Redesigning a minibinder against a nuclear transport factor 2 family protein

The target was a nuclear transport factor 2 family protein from Sporichthya, possibly a single domain of it. Its binding site combined helices and loops with a little strand, mixing hydrophobic side chains with polar and charged ones.

Target sequence: MSMPAVLEDFFAAIEKRDVEAMSACFTEDATYATAVPLPALVGREAIVTMFGSLLGAVGSARFEIVGYTVDGDRVWTERIDHFTFGDRPVAIECMGVFELVEGDRIKAVRDYVDMNTWRERKGA

Starting binder, 82 residues: MKEILKKITSFQINAFAELAKKKTPSAKKKKLFKKELKELAKKLRKLLKKEFPDISKEDEKIFDKKLKENKKILEFFYDFIN

The two are predicted to dock like this:
């Protein structure tokens, strides 16, 4: 099964820093858990505002899809998320699952990421 | 109660978004971030008591849980960016 168009749109919106295109990918009540088991962002407005802040703070962003599996309305992705802070590249491995609704909007996202590795690589 | 929780989340997230726009030294930015979150939490709890003086203990627990959850989310984004 191929990658759903809404996810391709979402990943492209991240790279283009197109907040409006990103917003269009989510249901109004969507949830986004950025690092399970941390509590999820609840609501499209919250998700877009927080990711807009993140995108404004980095020099660039790109979610590289290493592999994925489609299982009905659930898509499991293996990613490498690339960012730059100034000119300094920092990347982190992430496993993310996307739950879609009929009509191909994102209803829920759960990202699994090692935040200790991120802190070490970022140098904070 | 749902509408109040939504407004509280929006206020906390917008406050973080404004802090993320500022260019300050790392140590001062972290200190300011923690101070702003504390002041926002005090303001939101005061507003809750004003708007709902007869709020049940159960609803107060829900409110406090949401504040804690939002704090964890904001700390994630702070660590990610800084």
């Amino acid at each position: 099964m191929s990658m759903p168009a809404v996810l391709e749109d979402f990943f492209a919106a991240i790279e283009k820093r197109d907040v409006e295109a990103m917003s269009a990918c989510f249901t109004e009540d969507a949830t986004y858990a950025t690092a399970v088991p941390l509590p999820a962002l609840v609501g499209r407005e919250a998700i877009v505002t927080m990711f807009g802040s993140l995108l404004g703070a980095v020099g660039s962003a790109r979610f590289e899809i290493v592999g994925y599996t489609v299982d009905g309305d659930r898509v499991w992705t293996e990613r490498i998320d690339h960012f730059t802070f100034g000119d300094r590249p920092v990347a982190i491995e992430c496993m993310g699952v996307f739950e879609l609704v009929e009509g191909d909007r994102i209803k829920a996202v759960r990202d699994y990421v090692d935040m200790n590795t991120w802190r070490e690589r970022k140098g904070a | 109660m749902k509408e109040i929780l939504k407004k509280i989340t929006s206020f906390q997230i917008n406050a973080f978004a404004e802090l993320a726009k500022k260019k300050t030294p790392s140590a001062k930015k972290k200190k300011l971030f923690k101070k702003e979150l504390k002041e926002l939490a005090k303001k939101l709890r005061k507003l809750l008591k004003k708007e709902f003086p007869d709020i049940s203990k159960e609803d107060e627990k829900i409110f406090d849980k949401k504040l804690k959850e939002n704090k964890k989310i904001l700390e994630f984004f702070y660590d990610f960016i800084n």

The binder's helix 1 lay against target A46, T49, M50 and S53, while its helix 3 ran from target P39 past L54 to W118 and R119. All structures and changes in binding described here came from computation, not experiment. Each design was built on the running best, initially the starting binder, and compared with it.

The first design made the substitution D79->E in helix 3, where the aspartate formed a salt bridge with target R119. Predicted binding was about the same, and D79 stayed. Glutamate kept the bridge and also leaned against R119, suggesting that either acid could reach this partner.

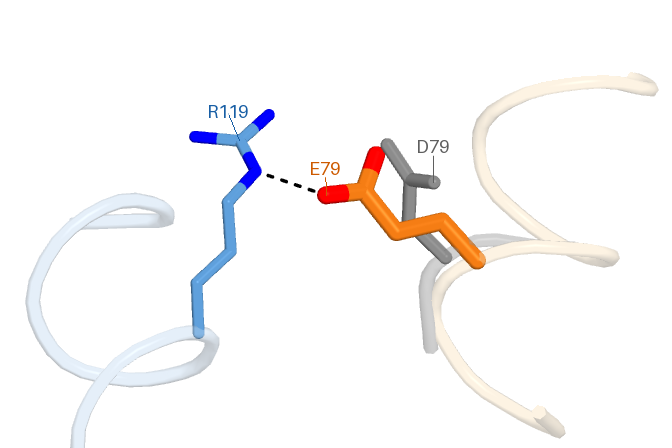
D79->E beside target R119, with the old side chain in gray, the new one in orange and target residues in blue. These views use one predicted model apiece and draw its polar contacts as dashes; only those that persist from model to model count as bonds in the text.

K66->Q replaced a helix 3 lysine that only grazed target V42. The prediction hardly moved, so the substitution was not kept. Glutamine made no lasting target contact, and the lysine's marginal one had probably contributed little.

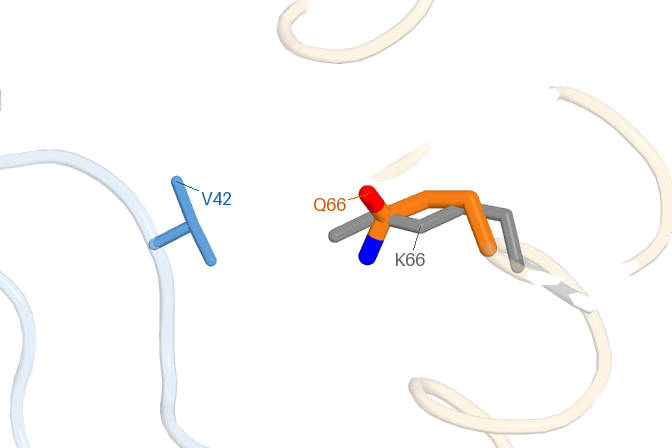
K66->Q near target V42.

E69->R reversed the charge of a helix 3 residue resting on target P39. It was predicted to impair binding and was dropped. The binder could not be placed reliably, leaving no contacts to show whether charge or size was responsible.

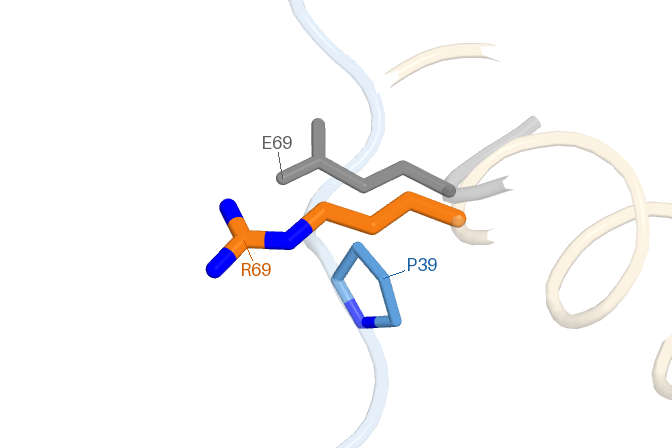
E69->R near target P39.

I73->E put an acid in helix 3 where isoleucine had nestled against target P39 and L41. This design came out behind in the prediction. Its binding geometry was uncertain, but a charge between two nonpolar side chains would plausibly lose water without gaining a partner.

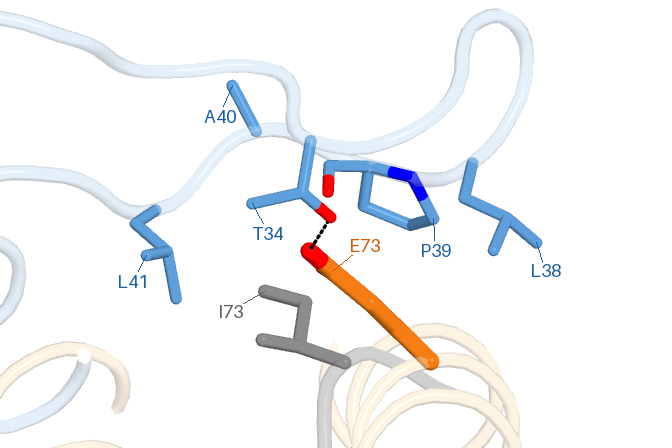
I73->E among target T34, L38, P39, A40 and L41.

I73->Y/D79->L/F80->Y/N82->Y altered helix 3 and the binder's tail. I73 had touched target P39 and L41, D79 had paired with target R119, F80 had sat against target L54, F83 and W118, and N82 had made a backbone hydrogen bond to target K122. Predicted binding was far weaker, and the starting binder remained the running best. No dependable complex emerged, so crowding by the tyrosines and removal of the acid were only possible explanations.

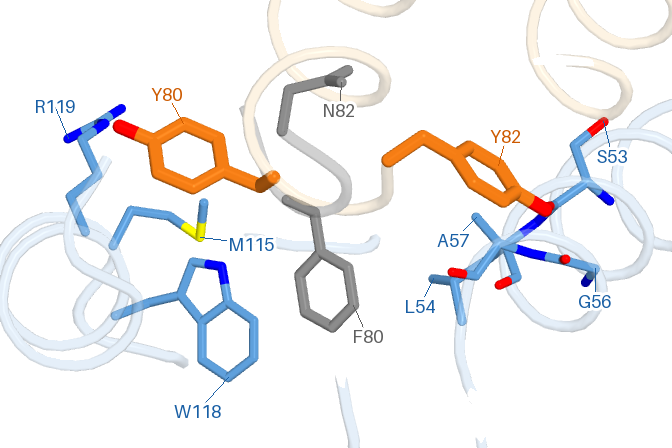
F80->Y/N82->Y laid onto the earlier design's pose, near target L54, A57, M115, W118 and R119.

I13->V trimmed a helix 1 side chain that met target A46, T49 and M50. The calculation favored it, and it became the running best. Valine kept all three partners, although some helix 3 contacts fell away, including the bridge to target R119. The smaller branched residue may have let the two helices sit together more comfortably.

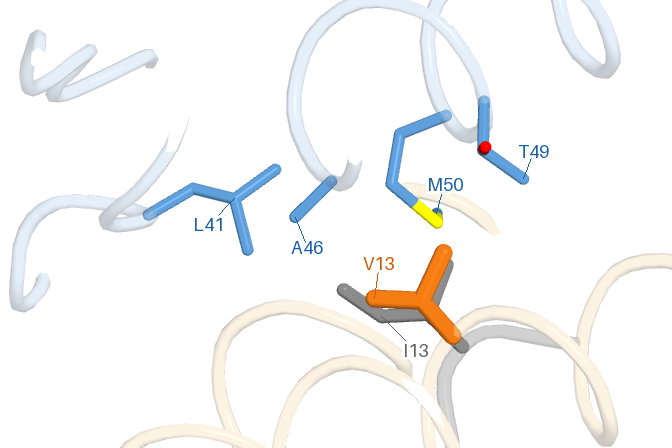
I13->V facing target L41, A46, T49 and M50.

Next came V13->L/N14->R/A17->E/I73->V. In helix 1, V13 met target A46, T49 and M50, N14 skimmed target T49, and A17 skimmed target T49 and S53; I73 rested on target P39 and L41. The result was expected to be a weaker binder and was set aside. L13 and V73 kept those partners, E17 pressed on target T49, and R14 grazed target E45. The contacts did not explain the setback, and no single substitution could be blamed.

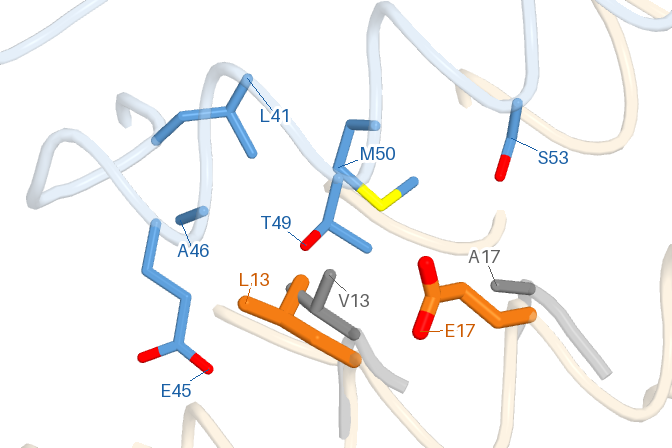
V13->L/A17->E near target A46, T49, M50 and S53.

K72->E swapped the charge of a helix 3 residue in light contact with target L38 and P39. It was disfavored by the calculation, so K72 stayed. Glutamate brushed the same residues, which left the cause unclear, though longer-range repulsion from the acidic target was one possibility.

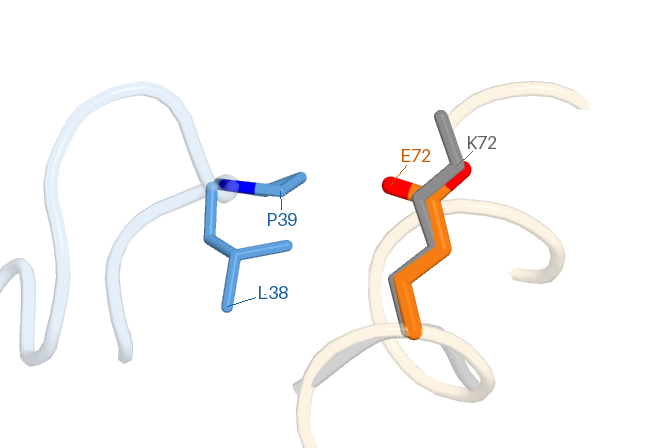
K72->E beside target L38 and P39.

V13->I/F16->H/F77->Y restored isoleucine opposite target A46, T49 and M50 and changed two rings: F16, against target M50 and S53, and F77, against target T34, M50 and L54. This design fell far behind in the prediction. I13 and Y77 retained their positions' partners, but H16 managed only a glancing contact with target M50. Lost hydrophobic cover there may have added to the cost of undoing V13, as might burial of the tyrosine hydroxyl.

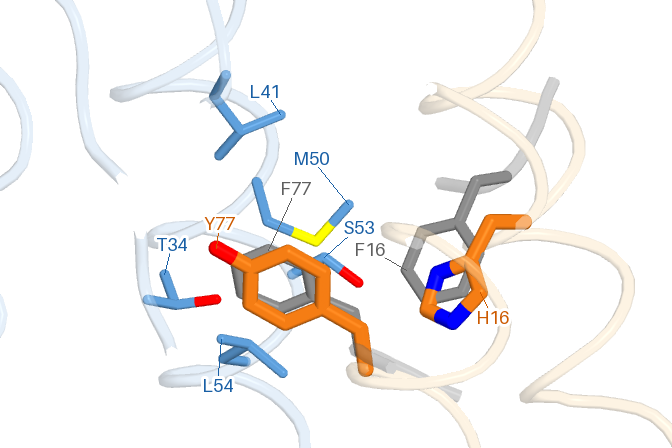
F16->H/F77->Y around target T34, L41, M50, S53 and L54.

F16->M/E69->Q/I73->L/F80->H spanned the interface. F16 had met target M50 and S53, E69 target P39, I73 target P39 and L41, and F80 target L54, F83 and W118. The combination was predicted to impair binding severely and was discarded. It gave no trustworthy arrangement to inspect. Polar histidine might have suited the greasy surroundings of F80 poorly, but its effect was not isolated.

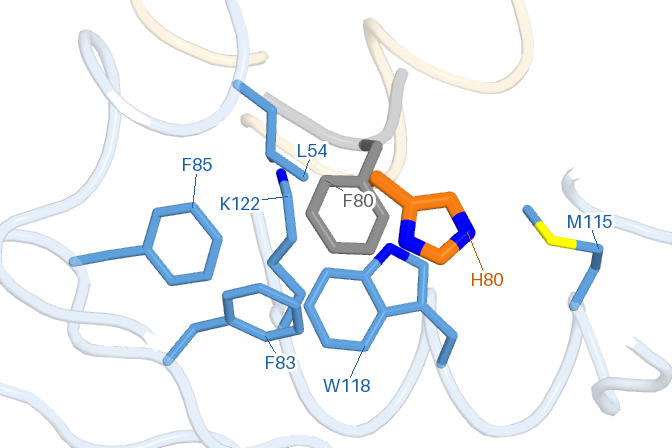
F80->H among target L54, F83, F85, M115, W118 and K122.

A17->L enlarged the helix 1 alanine that just reached target T49 and S53. Predicted binding was weaker, and alanine stayed. Leucine only brushed target S53, while binder V13 lost target M50 and binder F16 lost target S53. A branched, nonpolar side chain apparently disturbed its neighbors while offering little to two hydroxyl-bearing residues.

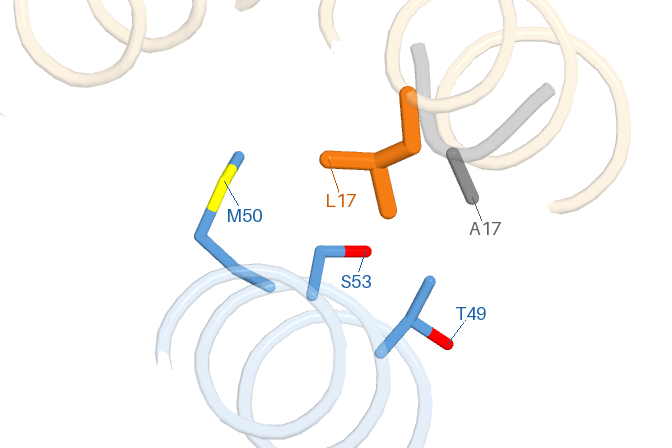
A17->L near target T49, M50 and S53.

F11->E replaced a helix 1 phenylalanine that had no consistent contact with the target. Predicted binding was far stronger, and E11 joined V13 in the running best. Glutamate also stayed clear of the target, but binder K72, F77 and D79 gained contacts with target P39, F51 and R119, respectively. The effect was presumably indirect: trading a hydrophobic ring for an acid may have steadied this lysine-rich binder.

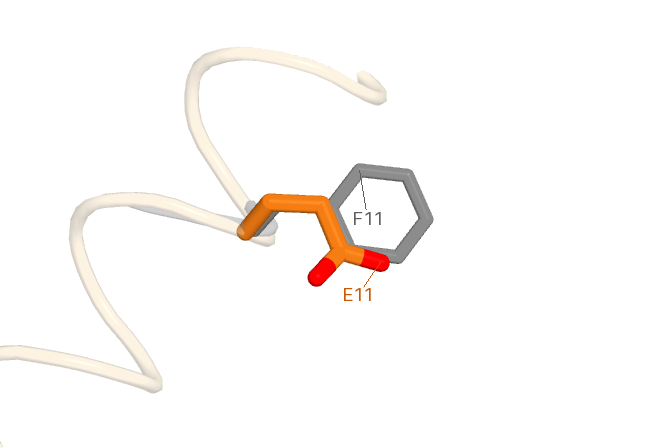
F11->E, with no target residue close enough to draw.

In S10->L/N14->K/K72->L, the serine had grazed target E45, the asparagine had grazed target T49, and the lysine had rested on target P39. The design came out about level in the prediction and was not adopted. L10 settled against target E45, K14 made no stable contact, and L72 only skimmed target L38. Binder F77 also lost target F51 and L54, so gains and losses may have canceled.

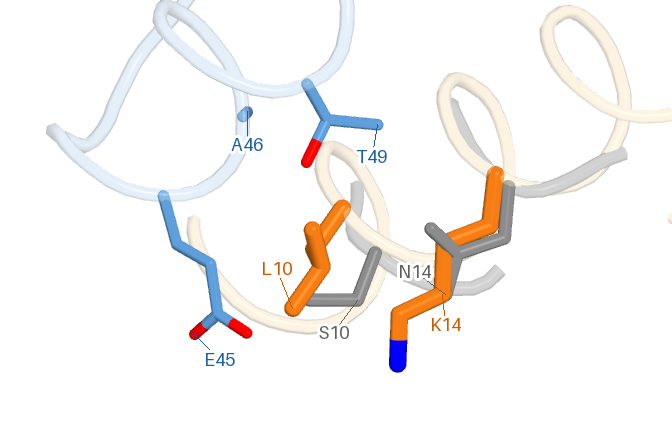
S10->L/N14->K near target E45, A46 and T49.

F77->L removed the helix 3 ring that touched target T34, M50, F51 and L54. The calculation disfavored it, and F77 was retained. Leucine reached only M50 of that group, probably because it lacked the ring's breadth to span the patch.

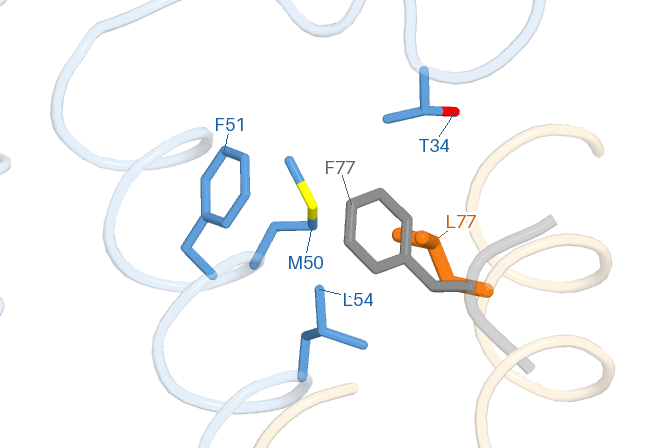
F77->L among target T34, M50, F51 and L54.

K6->R/S10->L/Y78->F/D79->E changed helices 1 and 3. K6 and D79 had formed salt bridges with target E28 and R119, respectively, S10 had brushed target E45, and Y78 had no regular target partner. The set was predicted to improve binding and became the running best. R6 hydrogen-bonded to the backbone of target E28 and lay against target D29 and G43, L10 covered target E45 and A46, and E79 kept its bridge. Broader contact along helix 1 was a plausible cause, though no substitution could be credited alone.

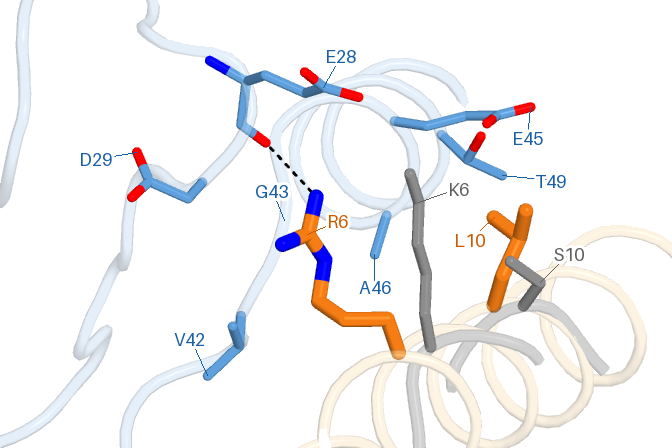
K6->R/S10->L near target E28, D29, G43, E45 and A46.

L47->T changed a helix 2 leucine with no sustained target contact. Predicted binding was essentially unchanged, and leucine stayed. Threonine did not engage the target either, consistent with a position outside the interface.

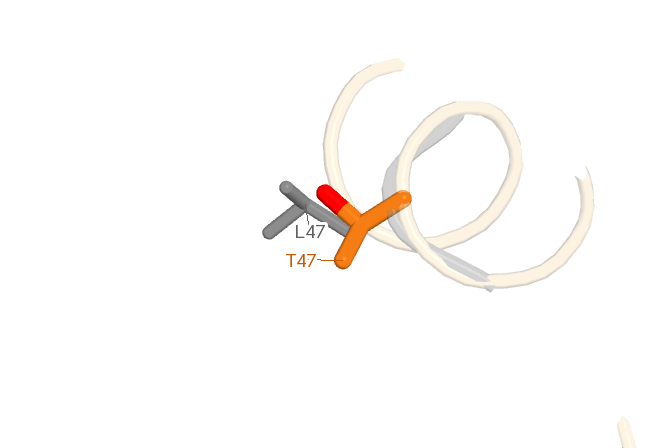
L47->T, with no target residue within drawing distance.

V13->W/N14->Q/F16->L reworked helix 1, where V13 met target A46, T49 and M50, N14 skimmed target T49, and F16 covered target M50 and S53. This design was expected to be a much weaker binder and was dropped. W13 touched target L41 and M50 but not A46 or T49, Q14 remained peripheral, and L16 had no lasting contact. The bulky indole may have displaced the helix, compounding the loss of the F16 ring.

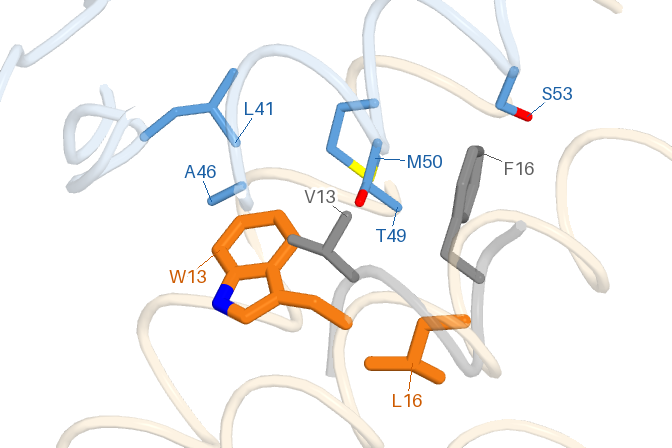
V13->W/F16->L facing target L41, A46, T49, M50 and S53.

T9->S/V13->I/K66->R/E79->D made conservative exchanges. T9 had lightly touched target L41, V42 and A46, V13 had met target A46, T49 and M50, K66 had grazed target V42, and E79 had paired with target R119. The design trailed the running best in the prediction. I13 kept the same partners and R66 leaned on target V42, but S9 only brushed target A46 and D79 lost the bridge. That loss and the return of isoleucine could both have contributed.

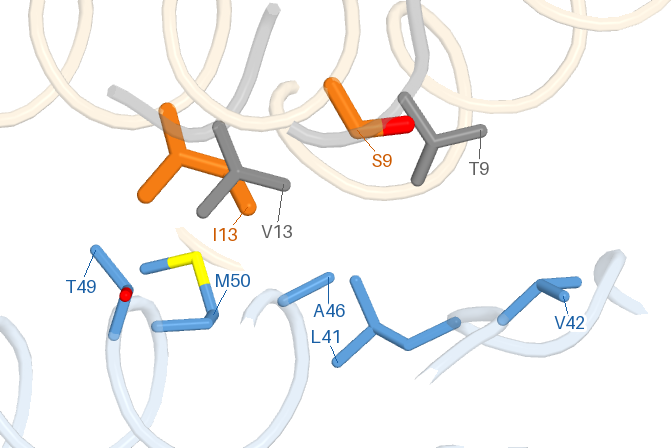
T9->S/V13->I near target L41, V42, A46, T49 and M50.

T9->Q/A17->H/L37->M changed two lightly engaged helix 1 residues, T9 near target L41, V42 and A46 and A17 near target T49 and S53, plus a helix 2 leucine outside the interface. It came out ahead in the prediction and became the running best. Q9 hydrogen-bonded to the backbone of target A40 and V42 and lay against target L41. H17 met target T49 and hydrogen-bonded to target S53, which leucine could not do, while M37 stayed unengaged. The new polar contacts probably helped, though the substitutions were not tested separately.

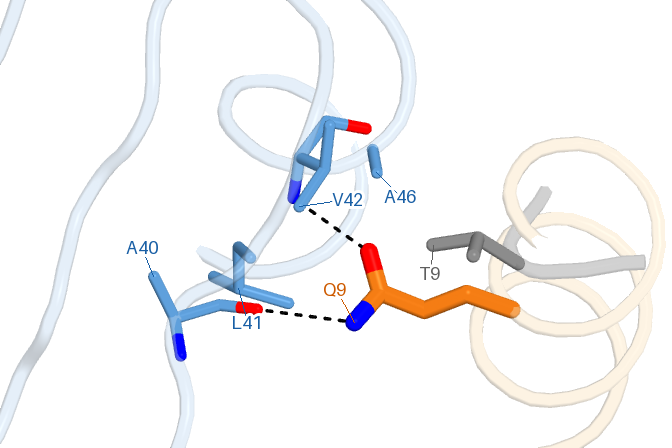
T9->Q beside target A40, L41, V42 and A46.

That design was the overall best, with far stronger predicted binding than the start. It carried K6->R/T9->Q/S10->L/F11->E/I13->V/A17->H/L37->M/Y78->F/D79->E.

Final binder: MKEILRKIQLEQVNAFHELAKKKTPSAKKKKLFKKEMKELAKKLRKLLKKEFPDISKEDEKIFDKKLKENKKILEFFFEFIN

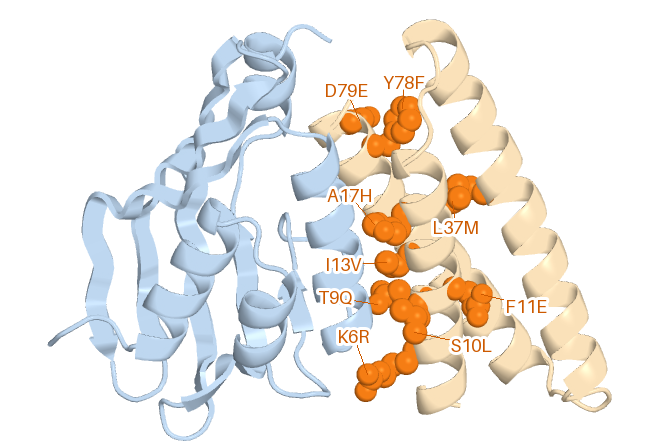
The whole final complex, with the target in pale blue, the binder in pale orange and side chains that differ from the start as orange spheres.

Against this target, the predictions favored a closely fitted hydrophobic center. On binder helix 1, that meant a small branched V13 and an aromatic F16 around target M50. On helix 3, it meant nonpolar I73 against target P39 and L41, and broad rings at F77, by target T34 and M50, and F80, by target L54, F83 and W118. Binder F76 and I81 completed this surface but were never varied.

Around that center, the favored combinations placed R6 by target E28, L10 over target E45 and A46, and hydrogen-bonding side chains at binder positions 9 and 17. Either acid at position 79 could pair with target R119, and glutamate was strongly preferred to phenylalanine at position 11, outside the interface. The calculations argued against charge reversals at binder positions 69 and 72, an acid at 73, leucine at 17 or 77, and side chains larger than valine at 13. Every design that replaced F16 or F80 was also strongly disfavored, although each carried other substitutions too.